Researcher: The difficulty with this site is its mixture. Greasy side chains (Met1, Leu3, Leu6, Val7, Pro23, Pro45, Met52) and aromatic ones (Tyr21, Phe48) lie beside polar Asn9, acidic Glu24 and Glu46, basic Lys57 and exposed backbone. A binder has to cover the grease without stranding the polar groups. The target is a KTSC domain-containing protein from Ferrovibrio.

Target sequence: MALTKLVMNPVKSSNLSAVGYDPESKTMRVEFNGGARHDYSGITPEQFTDFMSAESKGKHFHKNFRSRSSKPVRDTD

The binder is a nanobody, and it is the first baseline.

Starting binder sequence: DVQLQESGGGLVQAGGSLRLSCAASGSLSNMFFMGWWRQAPGKEREFVARIFSPSFTELADSVKGRFTISIDSAENTLALQMNRLKPEDTAVYYCFAVANGVYWGQGTQVTVSS

This is the structural model for those sequences.
């Protein structure tokens, strides 16, 4: 067992490749097909749990998170 | 997938203690957090506790100061230490895990008699 933050878990989706979560900063990191990563702030554990329980994570993301402000993640930092 | 198996439930007098365990198996490498929910007869499931790391946990207000959540990474077990139990704590306690999805155990009955 390992509880680790911002470890990117692959997800089954036509638009999303992987998701990570940091509960301390309430940051969800989303990796899109093509490799780009964005950080979404203000994501409670309840909101993240709902997302991870969704039948279609792509639809859930589009409905609930895509329109929010996000920050691109730099791969080479 | 993750499989979860609870144990440690039972009957205890008010003021007593119980320790619940949840054994995790399957695909454990990318687990975001684990925790406990409970459900009393005729009520909706209620959040009890969750653990994000050995040093970062959250407990429901109704159990703060009485319950402690912990994880044993060597044995892949989640524990809930329940002290100063009250009749209001009577419920089926469910282990849950958030990984590539959300997973639940079958539940273990805790009954606190006055």
């Amino acid at each position: 067992m390992a509880l680790t933050k911002l470890v990117m878990n692959p997800v089954k989706s036509s638009n999303l490749s992987a998701v990570g979560y940091d509960p301390e900063s309430k940051t969800m990191r989303v990796e899109f097909n093509g490799g780009a990563r964005h950080d979404y702030s203000g994501i409670t554990p309840e909101q993240f749990t709902d997302f991870m329980s969704a039948e279609s994570k792509g639809k859930h993301f589009h409905k609930n998170f895509r329109s929010r402000s996000s920050k691109p993640v730099r791969d080479t930092d | 997938d993750v499989q979860l198996q609870e144990s440690g439930g039972g009957l205890v007098q008010a003021g007593g203690s119980l320790r619940l365990s949840c054994a995790a198996s399957g695909s454990l490498s990318n687990m975001f957090f684990m925790g406990w929910w409970r459900q009393a007869p005729g009520k909706e499931r209620e959040f009890v506790a969750r653990i994000f790391s050995p040093s970062f946990t959250e407990l429901a207000d109704s159990v703060k100061g009485r319950f402690t959540i912990s994880i044993d990474s060597a044995e892949n077990t989640l524990a809930l230490q329940m002290n100063r139990l009250k009749p209001e704590d009577t419920a089926v306690y469910y282990c849950f895990a958030v990984a590539n999805g959300v997973y639940w155990g079958q539940g273990t009955q805790v009954t606190v008699s006055s």

Modeller: Every structure and every binding outcome discussed here comes from calculation; none has been measured at the bench.

Researcher: Take the candidate with three replacements: Asn30 to His and Phe32 to Tyr in CDR1, and Ala99 to Ser in CDR3. Asn30 makes a backbone hydrogen bond to target Asn9, Phe32 packs among Asn9, Gly20, Tyr21 and Phe48, and Ala99 has only slight contact. Will the target be bound less tightly?

Modeller: No, more tightly, by prediction, so this becomes the baseline. His30 keeps the backbone bond and adds packing on Val7. Tyr32 keeps the aromatic packing, and its side chain now hydrogen-bonds to Asn9 and to the backbone of Val7 and Val19. A hydroxyl satisfying polar groups beside a greasy patch probably helps, though the three changes came together.

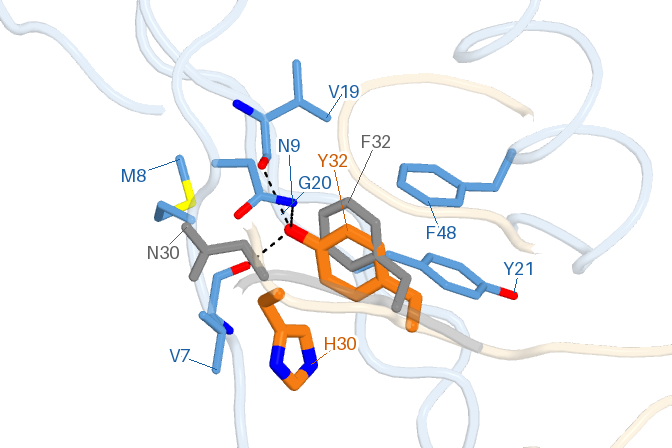
Phe32 to Tyr and Asn30 to His, with the old side chains in gray, the new ones in orange and target residues including Val7, Asn9, Val19, Tyr21 and Phe48 in blue. Only one of the repeated predictions is pictured each time, with dashes for its possible hydrogen bonds; the discussion ignores those that don't recur across predictions.

Researcher: Now CDR3: Val98 to Leu, Gly101 to Leu, Val102 to Phe. Is binding to the target preserved?

Modeller: No, it's predicted to be much reduced, and the baseline stands. Val98 packs on Phe48, Thr49 and Met52, and Val102 on Thr49, Met52 and Ser53. With the larger side chains the model finds no reliable placement, so there are no new contacts to compare. Added bulk may not fit against this helix.

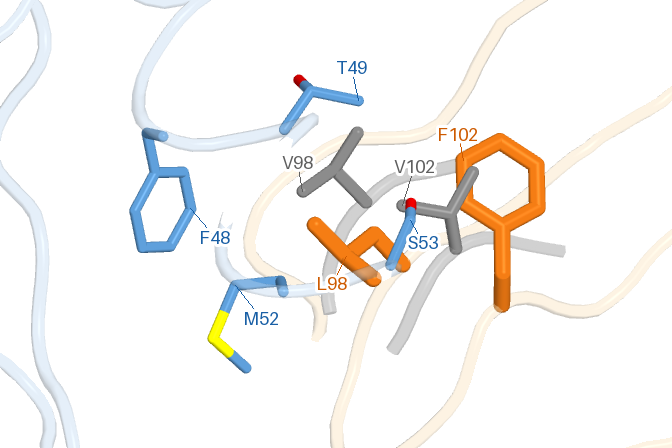
Val98 to Leu and Val102 to Phe, near target Phe48, Thr49, Met52 and Ser53.

Researcher: I'd be glad to know whether Tyr32 to Phe, Ser99 to Arg and Gly101 to Pro together lose or gain affinity.

Modeller: They lose affinity in the prediction, and the baseline is kept. Phe32 still packs on Asn9, Gly20, Tyr21 and Phe48 but gives up all the side-chain hydrogen bonds of Tyr32. Arg99 and Pro101 touch the target as lightly as before. Asn100 gains bonds to Lys57 and the Pro10 backbone, which evidently don't compensate.

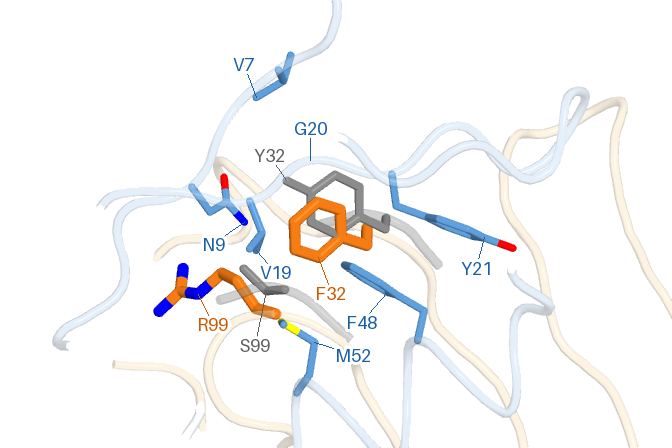
Tyr32 to Phe and Ser99 to Arg, with target Val7, Asn9, Val19, Tyr21, Phe48 and Met52.

Researcher: Will the target be bound less tightly after Tyr32 to Asp, Phe56 to Ser in CDR2 and Asn100 to Ile?

Modeller: Yes, far less tightly, the model predicts; the baseline is unchanged. Tyr32 fills an aromatic pocket, Phe56 packs on Pro23 and Glu24, and Asn100 packs on Asn9. The variant has no dependable pose. A small charged group at 32 would be a poor substitute for an aromatic ring, which may contribute.

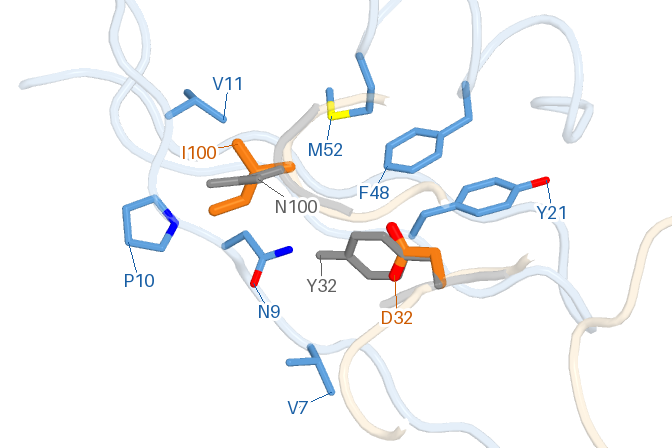
Tyr32 to Asp and Asn100 to Ile, with the variant laid onto the earlier pose near target Val7, Asn9, Pro10, Tyr21 and Phe48.

Researcher: Is binding preserved with Tyr32 to Phe, Phe52 to Met in CDR2 and Val102 to Pro?

Modeller: No, it's sharply reduced by prediction, so the baseline remains. Phe32 again lacks the hydrogen bonds. Met52 keeps Pro23 but loses Pro45, and Pro102 loses Thr49 while holding Met52 and Ser53. Contact shrinks at all three positions, and their shares can't be separated.

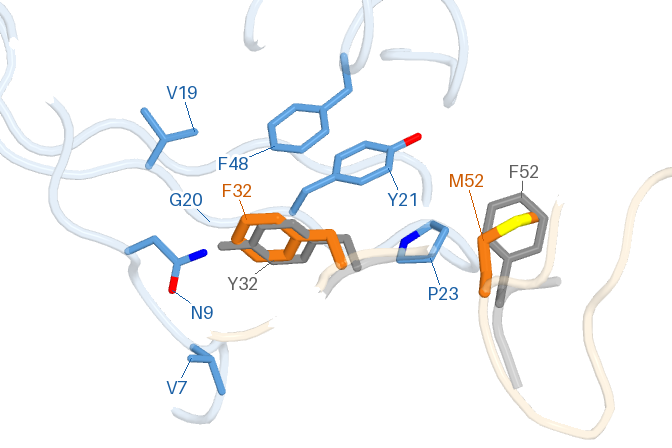
Tyr32 to Phe and Phe52 to Met, with target Val7, Asn9, Val19, Tyr21, Pro23 and Phe48.

Researcher: Does the candidate with His30 to Lys, Tyr32 to Leu and Arg50 to Phe lose or gain affinity?

Modeller: It is expected to lose a great deal, and the baseline holds. Arg50, in CDR2, packs on Pro45 and forms a salt bridge with Glu46; phenylalanine has no charge to offer that acid. Leu32 also lacks the ring and hydroxyl. The model gives no trustworthy pose, so these are only likely contributors.

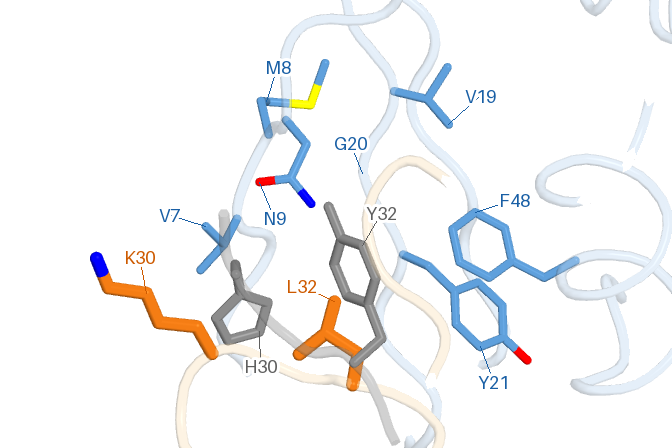
Tyr32 to Leu and His30 to Lys, with the variant laid onto the earlier pose near target Val7, Asn9, Val19, Tyr21 and Phe48.

Researcher: Phe33 in CDR1 packs on Tyr21 and Pro45. Will the target be bound less tightly with Phe33 to Asp, Val98 to Phe and Ser99 to Asn?

Modeller: Yes, much less tightly, on the computed ranking; the baseline stays. Again the interface can't be placed with confidence. An acid in a greasy contact is a plausible cause, as is the extra bulk at 98, where valine meets Phe48, Thr49 and Met52.

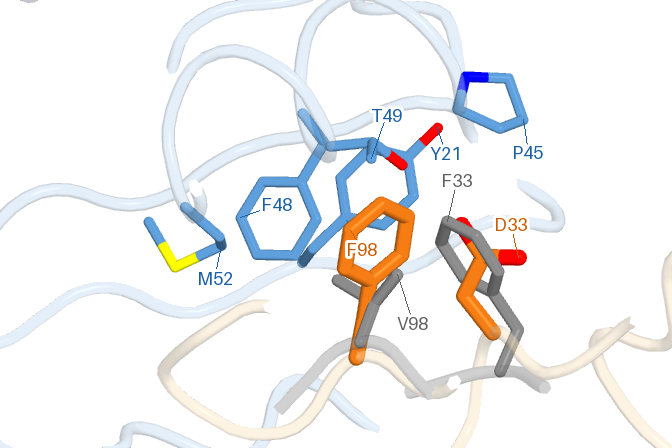
Val98 to Phe and Phe33 to Asp, with the variant laid onto the earlier pose near target Tyr21, Pro45, Phe48, Thr49 and Met52.

Researcher: Leu28 and Met34 in CDR1 have no steady contact with the target, and Gly101 touches Met52 slightly. Is binding preserved with Leu28 to Pro, Met34 to Ala and Gly101 to Arg?

Modeller: Preserved and improved, according to the prediction, and this candidate is the new baseline. The direct contacts barely explain it: Pro28 makes none, Ala34 grazes Met1 and Leu3, and Arg101 still only grazes Met52. Nearby, His30 now packs on Asn9 and Met31 forms backbone hydrogen bonds with Thr4. Which replacement matters is unresolved.

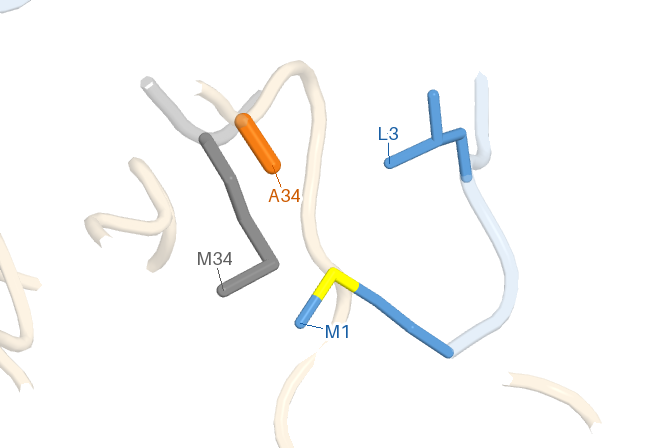
Met34 to Ala, with target Met1 and Leu3.

Researcher: On that baseline, do Phe33 to Tyr, Phe52 to Ile and Ser53 to Asn lose or gain affinity?

Modeller: They lose heavily in the prediction, so the baseline isn't replaced. Tyr33 actually gains hydrogen bonds to Thr49 and the Pro45 backbone. But Ile52 drops Pro45, and Asn53 loses the hydrogen bond that Ser53 makes to Glu24. The smaller, non-aromatic side chain at 52 may be part of the cost.

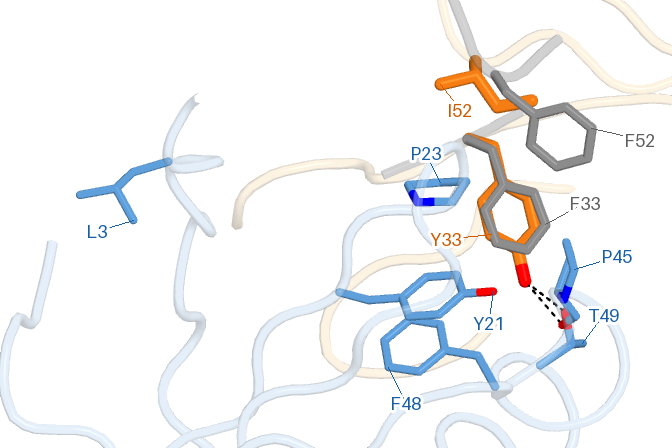
Phe33 to Tyr and Phe52 to Ile, with target Tyr21, Pro23, Pro45, Phe48 and Thr49.

Researcher: Will the target be bound less tightly after Tyr32 to Phe, Ile51 to Glu in CDR2 and Arg101 to Thr?

Modeller: Yes, less tightly, as modelled, and the baseline stands. Phe32 loses the hydrogen bonds to Asn9, Val7 and Val19, along with packing on Leu6, Val7 and Tyr21. Glu51 gives up a faint touch on Leu3. Thr101 gains a bond to the Met52 backbone, apparently too little to offset the rest.

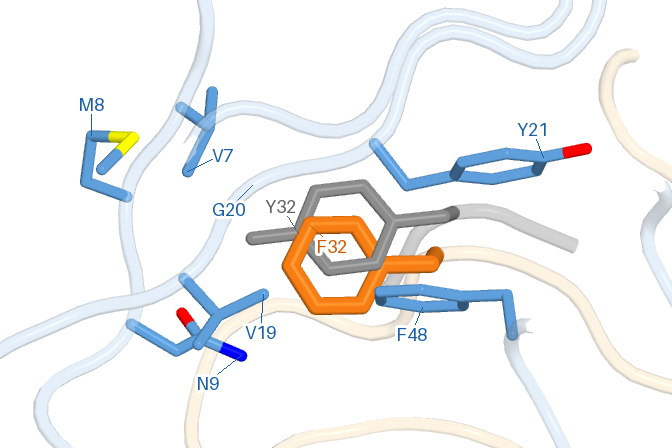
Tyr32 to Phe, with target Val7, Asn9, Val19, Tyr21 and Phe48.

Researcher: Is binding preserved with Tyr32 to Asn, Phe56 to Leu and Arg101 to Lys?

Modeller: No, it's predicted to be far weaker; the baseline is retained. Asn32 keeps a hydrogen bond to Asn9 but packs only on Phe48. Leu56 still covers Glu24 and adds Pro23, while Lys101 makes only light contacts. The likeliest loss is the aromatic surface at 32: polarity alone doesn't replace it.

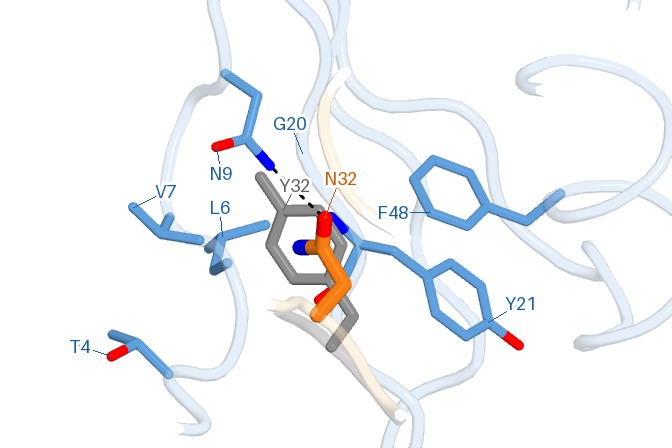
Tyr32 to Asn, with target Leu6, Val7, Asn9, Tyr21 and Phe48.

Researcher: Does the variant with Tyr32 to Phe, Arg50 to Leu and Phe52 to Leu lose or gain affinity?

Modeller: It loses a large amount by prediction, leaving the baseline in place. Leu50 still packs on Pro45 but cannot pair with Glu46. Leu52 keeps Pro23 and loses Pro45, and Phe32 lacks the hydroxyl's bonds. The missing charge at 50 is a reasonable suspect, though not an isolated one.

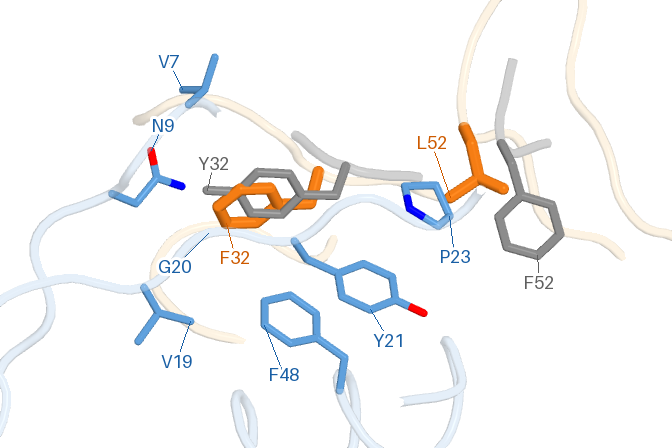
Tyr32 to Phe and Phe52 to Leu, with target Val7, Asn9, Val19, Tyr21, Pro23 and Phe48.

Researcher: Will the target be bound less tightly with His30 to Thr, Ser99 to Asn and Asn100 to Glu?

Modeller: Yes, far less tightly in the model's ranking, and the baseline continues. Thr30 loses Val7 and Asn9, keeping only faint touches on Ala2 and Thr4. Asn99 loses the hydrogen bond Ser99 makes to Asn9. Glu100 retains its packing on Asn9 and its backbone bond to Lys57, so the visible losses are at 30 and 99.

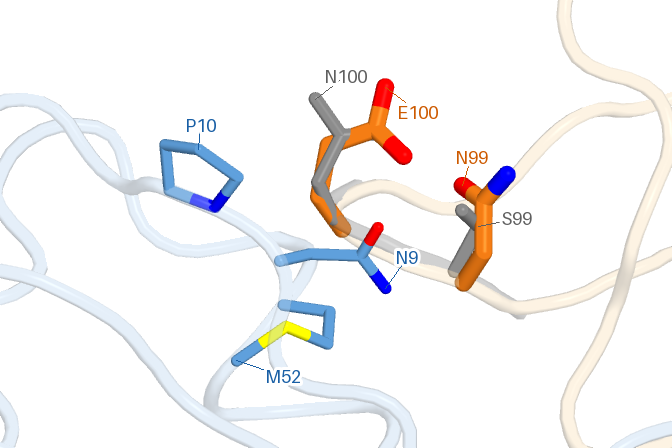
Asn100 to Glu and Ser99 to Asn, with target Asn9, Pro10 and Met52.

Researcher: Is binding preserved with Tyr32 to Trp, Arg50 to Met and Ser99 to Tyr?

Modeller: No, it's strongly reduced, the prediction says; the baseline remains. The whole binder shifts. Trp32 packs on Asn9, Gly20, Tyr21 and Phe48 but makes none of tyrosine's hydrogen bonds, and Met50 loses Pro45 and the Glu46 salt bridge. A new salt bridge from the binder's Arg45 to target Asp50 doesn't rescue it. Larger isn't better here, it seems.

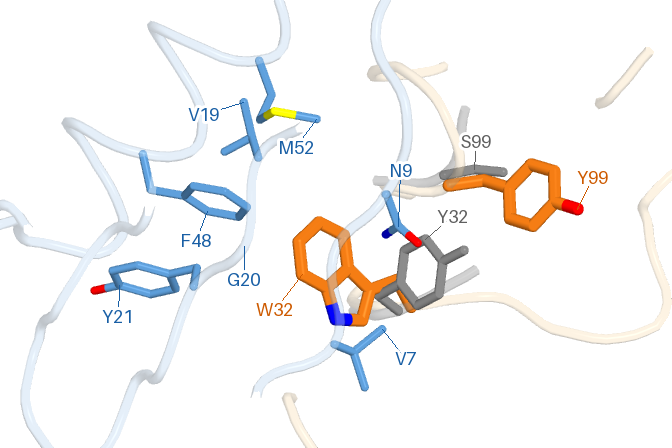
Tyr32 to Trp and Ser99 to Tyr, with the old binder laid onto the new pose near target Val7, Asn9, Val19, Tyr21, Phe48 and Met52.

Researcher: Does combining Tyr32 to Phe, Phe33 to His and Phe52 to Val lose or gain affinity?

Modeller: It is predicted to lose much of it, so the baseline is kept. No credible pose emerges. Phe33 normally packs on Tyr21, Pro23 and Pro45, and Phe52 on both prolines; exchanging them for a more polar ring and a smaller side chain probably weakens that greasy contact.

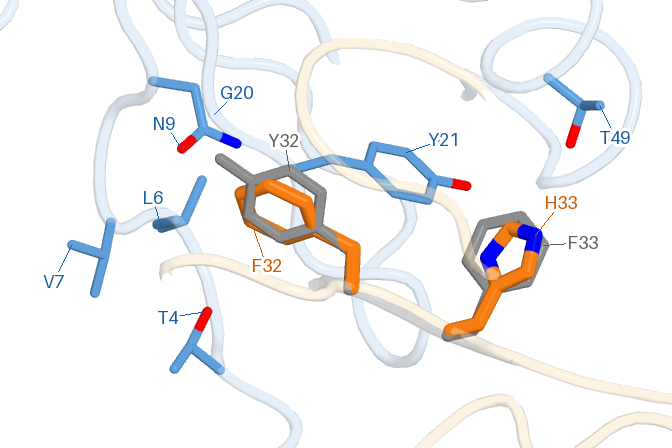
Tyr32 to Phe and Phe33 to His, with the variant laid onto the earlier pose near target Leu6, Val7, Asn9, Tyr21 and Thr49.

Researcher: Will the target be bound less tightly with Ile51 to Leu, Ser53 to His and Ser99 to Val?

Modeller: Yes, much less tightly by calculation, and the baseline stands. The contacts don't fully account for it. His53 keeps the hydrogen bond to Glu24, and Val99 bonds to Asn9 through its backbone instead of a side chain. Elsewhere, Met31 loses a backbone bond with Thr4 and its packing on Met1.

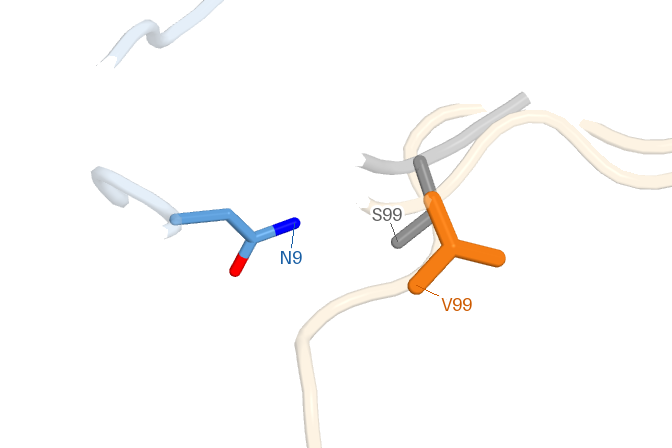
Ser99 to Val, with target Asn9.

Researcher: Is binding preserved with Phe56 to Glu, Ser99 to Gly and Asn100 to Asp?

Modeller: Yes, essentially preserved in the prediction, but with no gain, so the baseline isn't changed. This is surprising: Glu56 puts a negative charge close to Glu24, and Gly99 loses the hydrogen bond to Asn9. Asp100 keeps its predecessor's contacts. Neither the Ser99 bond nor the Phe56 ring looks indispensable, unless one change masks another.

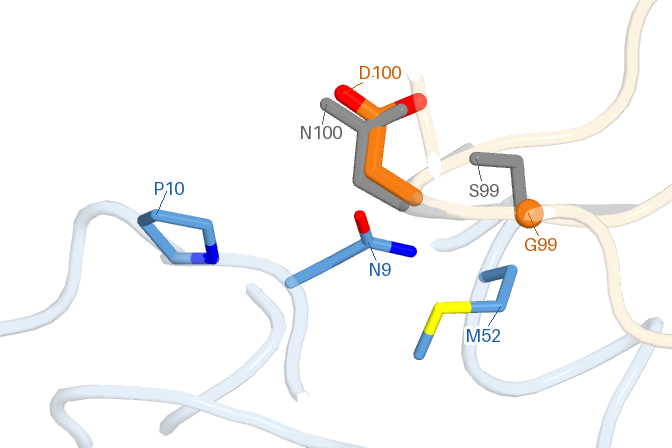
Asn100 to Asp and Ser99 to Gly, with target Asn9, Pro10 and Met52.

Researcher: Do His30 to Tyr, Tyr32 to Ala and Val102 to Ser lose or gain affinity together?

Modeller: They lose a great deal, on prediction, and the baseline holds. Tyr30 moves to Ala2 and Thr4, abandoning Val7 and Asn9. Ala32 reaches only Phe48, and Ser102 loses Met52. Removing the large ring at 32 is probably costly.

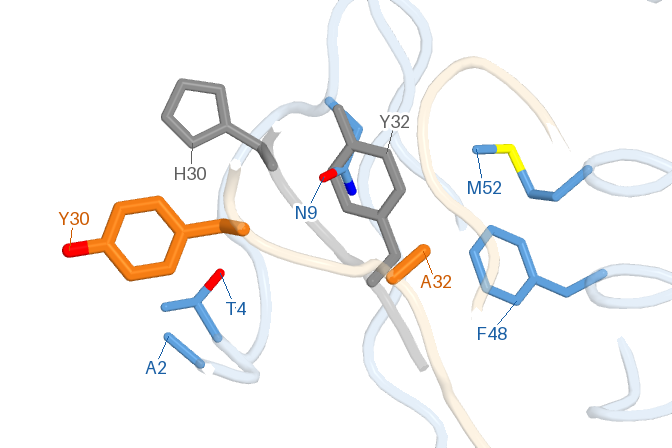
Tyr32 to Ala and His30 to Tyr, with the old binder laid onto the new pose near target Ala2, Thr4, Asn9, Phe48 and Met52.

Researcher: Will the target be bound less tightly with Tyr32 to Phe, Phe56 to Tyr and Arg101 to Thr?

Modeller: Yes, less tightly, in the model's estimate. Tyr56 adds Pro23 to its Glu24 contact and Thr101 bonds to the Met52 backbone, yet Phe32 again lacks the three hydrogen bonds. That shared loss is the likeliest reason.

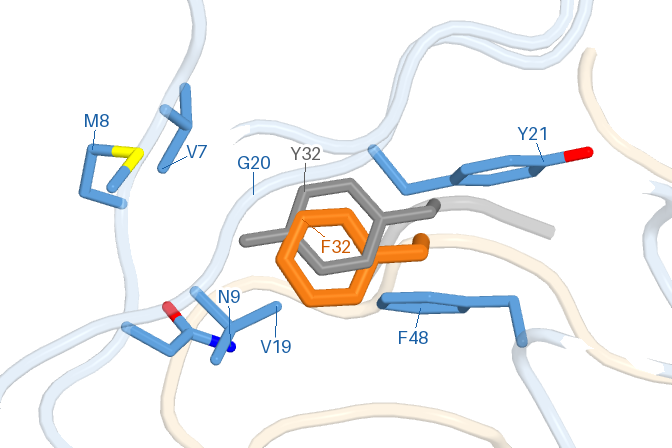
Tyr32 to Phe, with target Val7, Asn9, Val19, Gly20, Tyr21 and Phe48.

Researcher: Which design finishes as the overall best?

Modeller: The baseline carrying His30, Tyr32 and Ser99 plus Pro28, Ala34 and Arg101. It is predicted to bind far better than the starting binder.

Final binder sequence: DVQLQESGGGLVQAGGSLRLSCAASGSPSHMYFAGWWRQAPGKEREFVARIFSPSFTELADSVKGRFTISIDSAENTLALQMNRLKPEDTAVYYCFAVSNRVYWGQGTQVTVSS

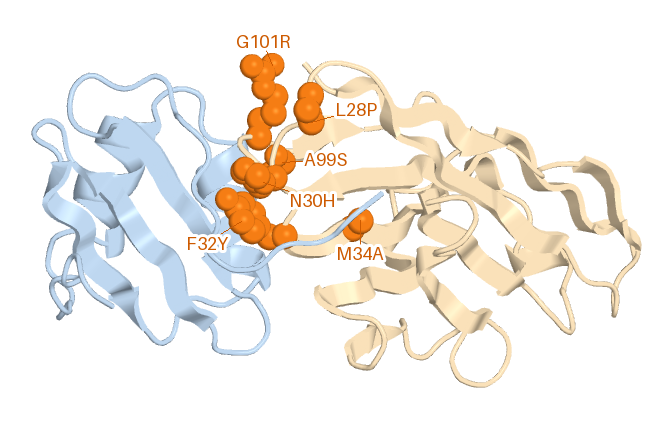
The whole final complex, with the target in pale blue, the binder in pale orange and the side chains that differ from the start as orange spheres.

Researcher: What, then, does this target want from a binder?

Modeller: The predictions favor tyrosine at 32 above all: a ring for Tyr21 and Phe48, and a hydroxyl for Asn9 and the backbone of Val7 and Val19. Phe, Trp, Leu, Ala, Asn and Asp all appear in weaker candidates, though always with other replacements. At 30, histidine suits Val7 and Asn9; Lys, Thr and Tyr fare badly in combination.

Around Pro23 and Pro45, keep phenylalanine at 33 and 52. Keep arginine at 50 for Glu46, since every uncharged substitute comes with a large predicted loss. Against the helix, keep valine at 98 and 102: compact and greasy. Ser53 can bond to Glu24, but its own importance is unproven.

Positions 56, 99 and 100 look more tolerant, at least in the one combination that holds level. Arg101 arrives with an improvement, but its contact is slight and its credit uncertain. The things to avoid are acids in the greasy centre, extra bulk against the helix, and trading away Tyr32's hydrogen bonds for packing alone.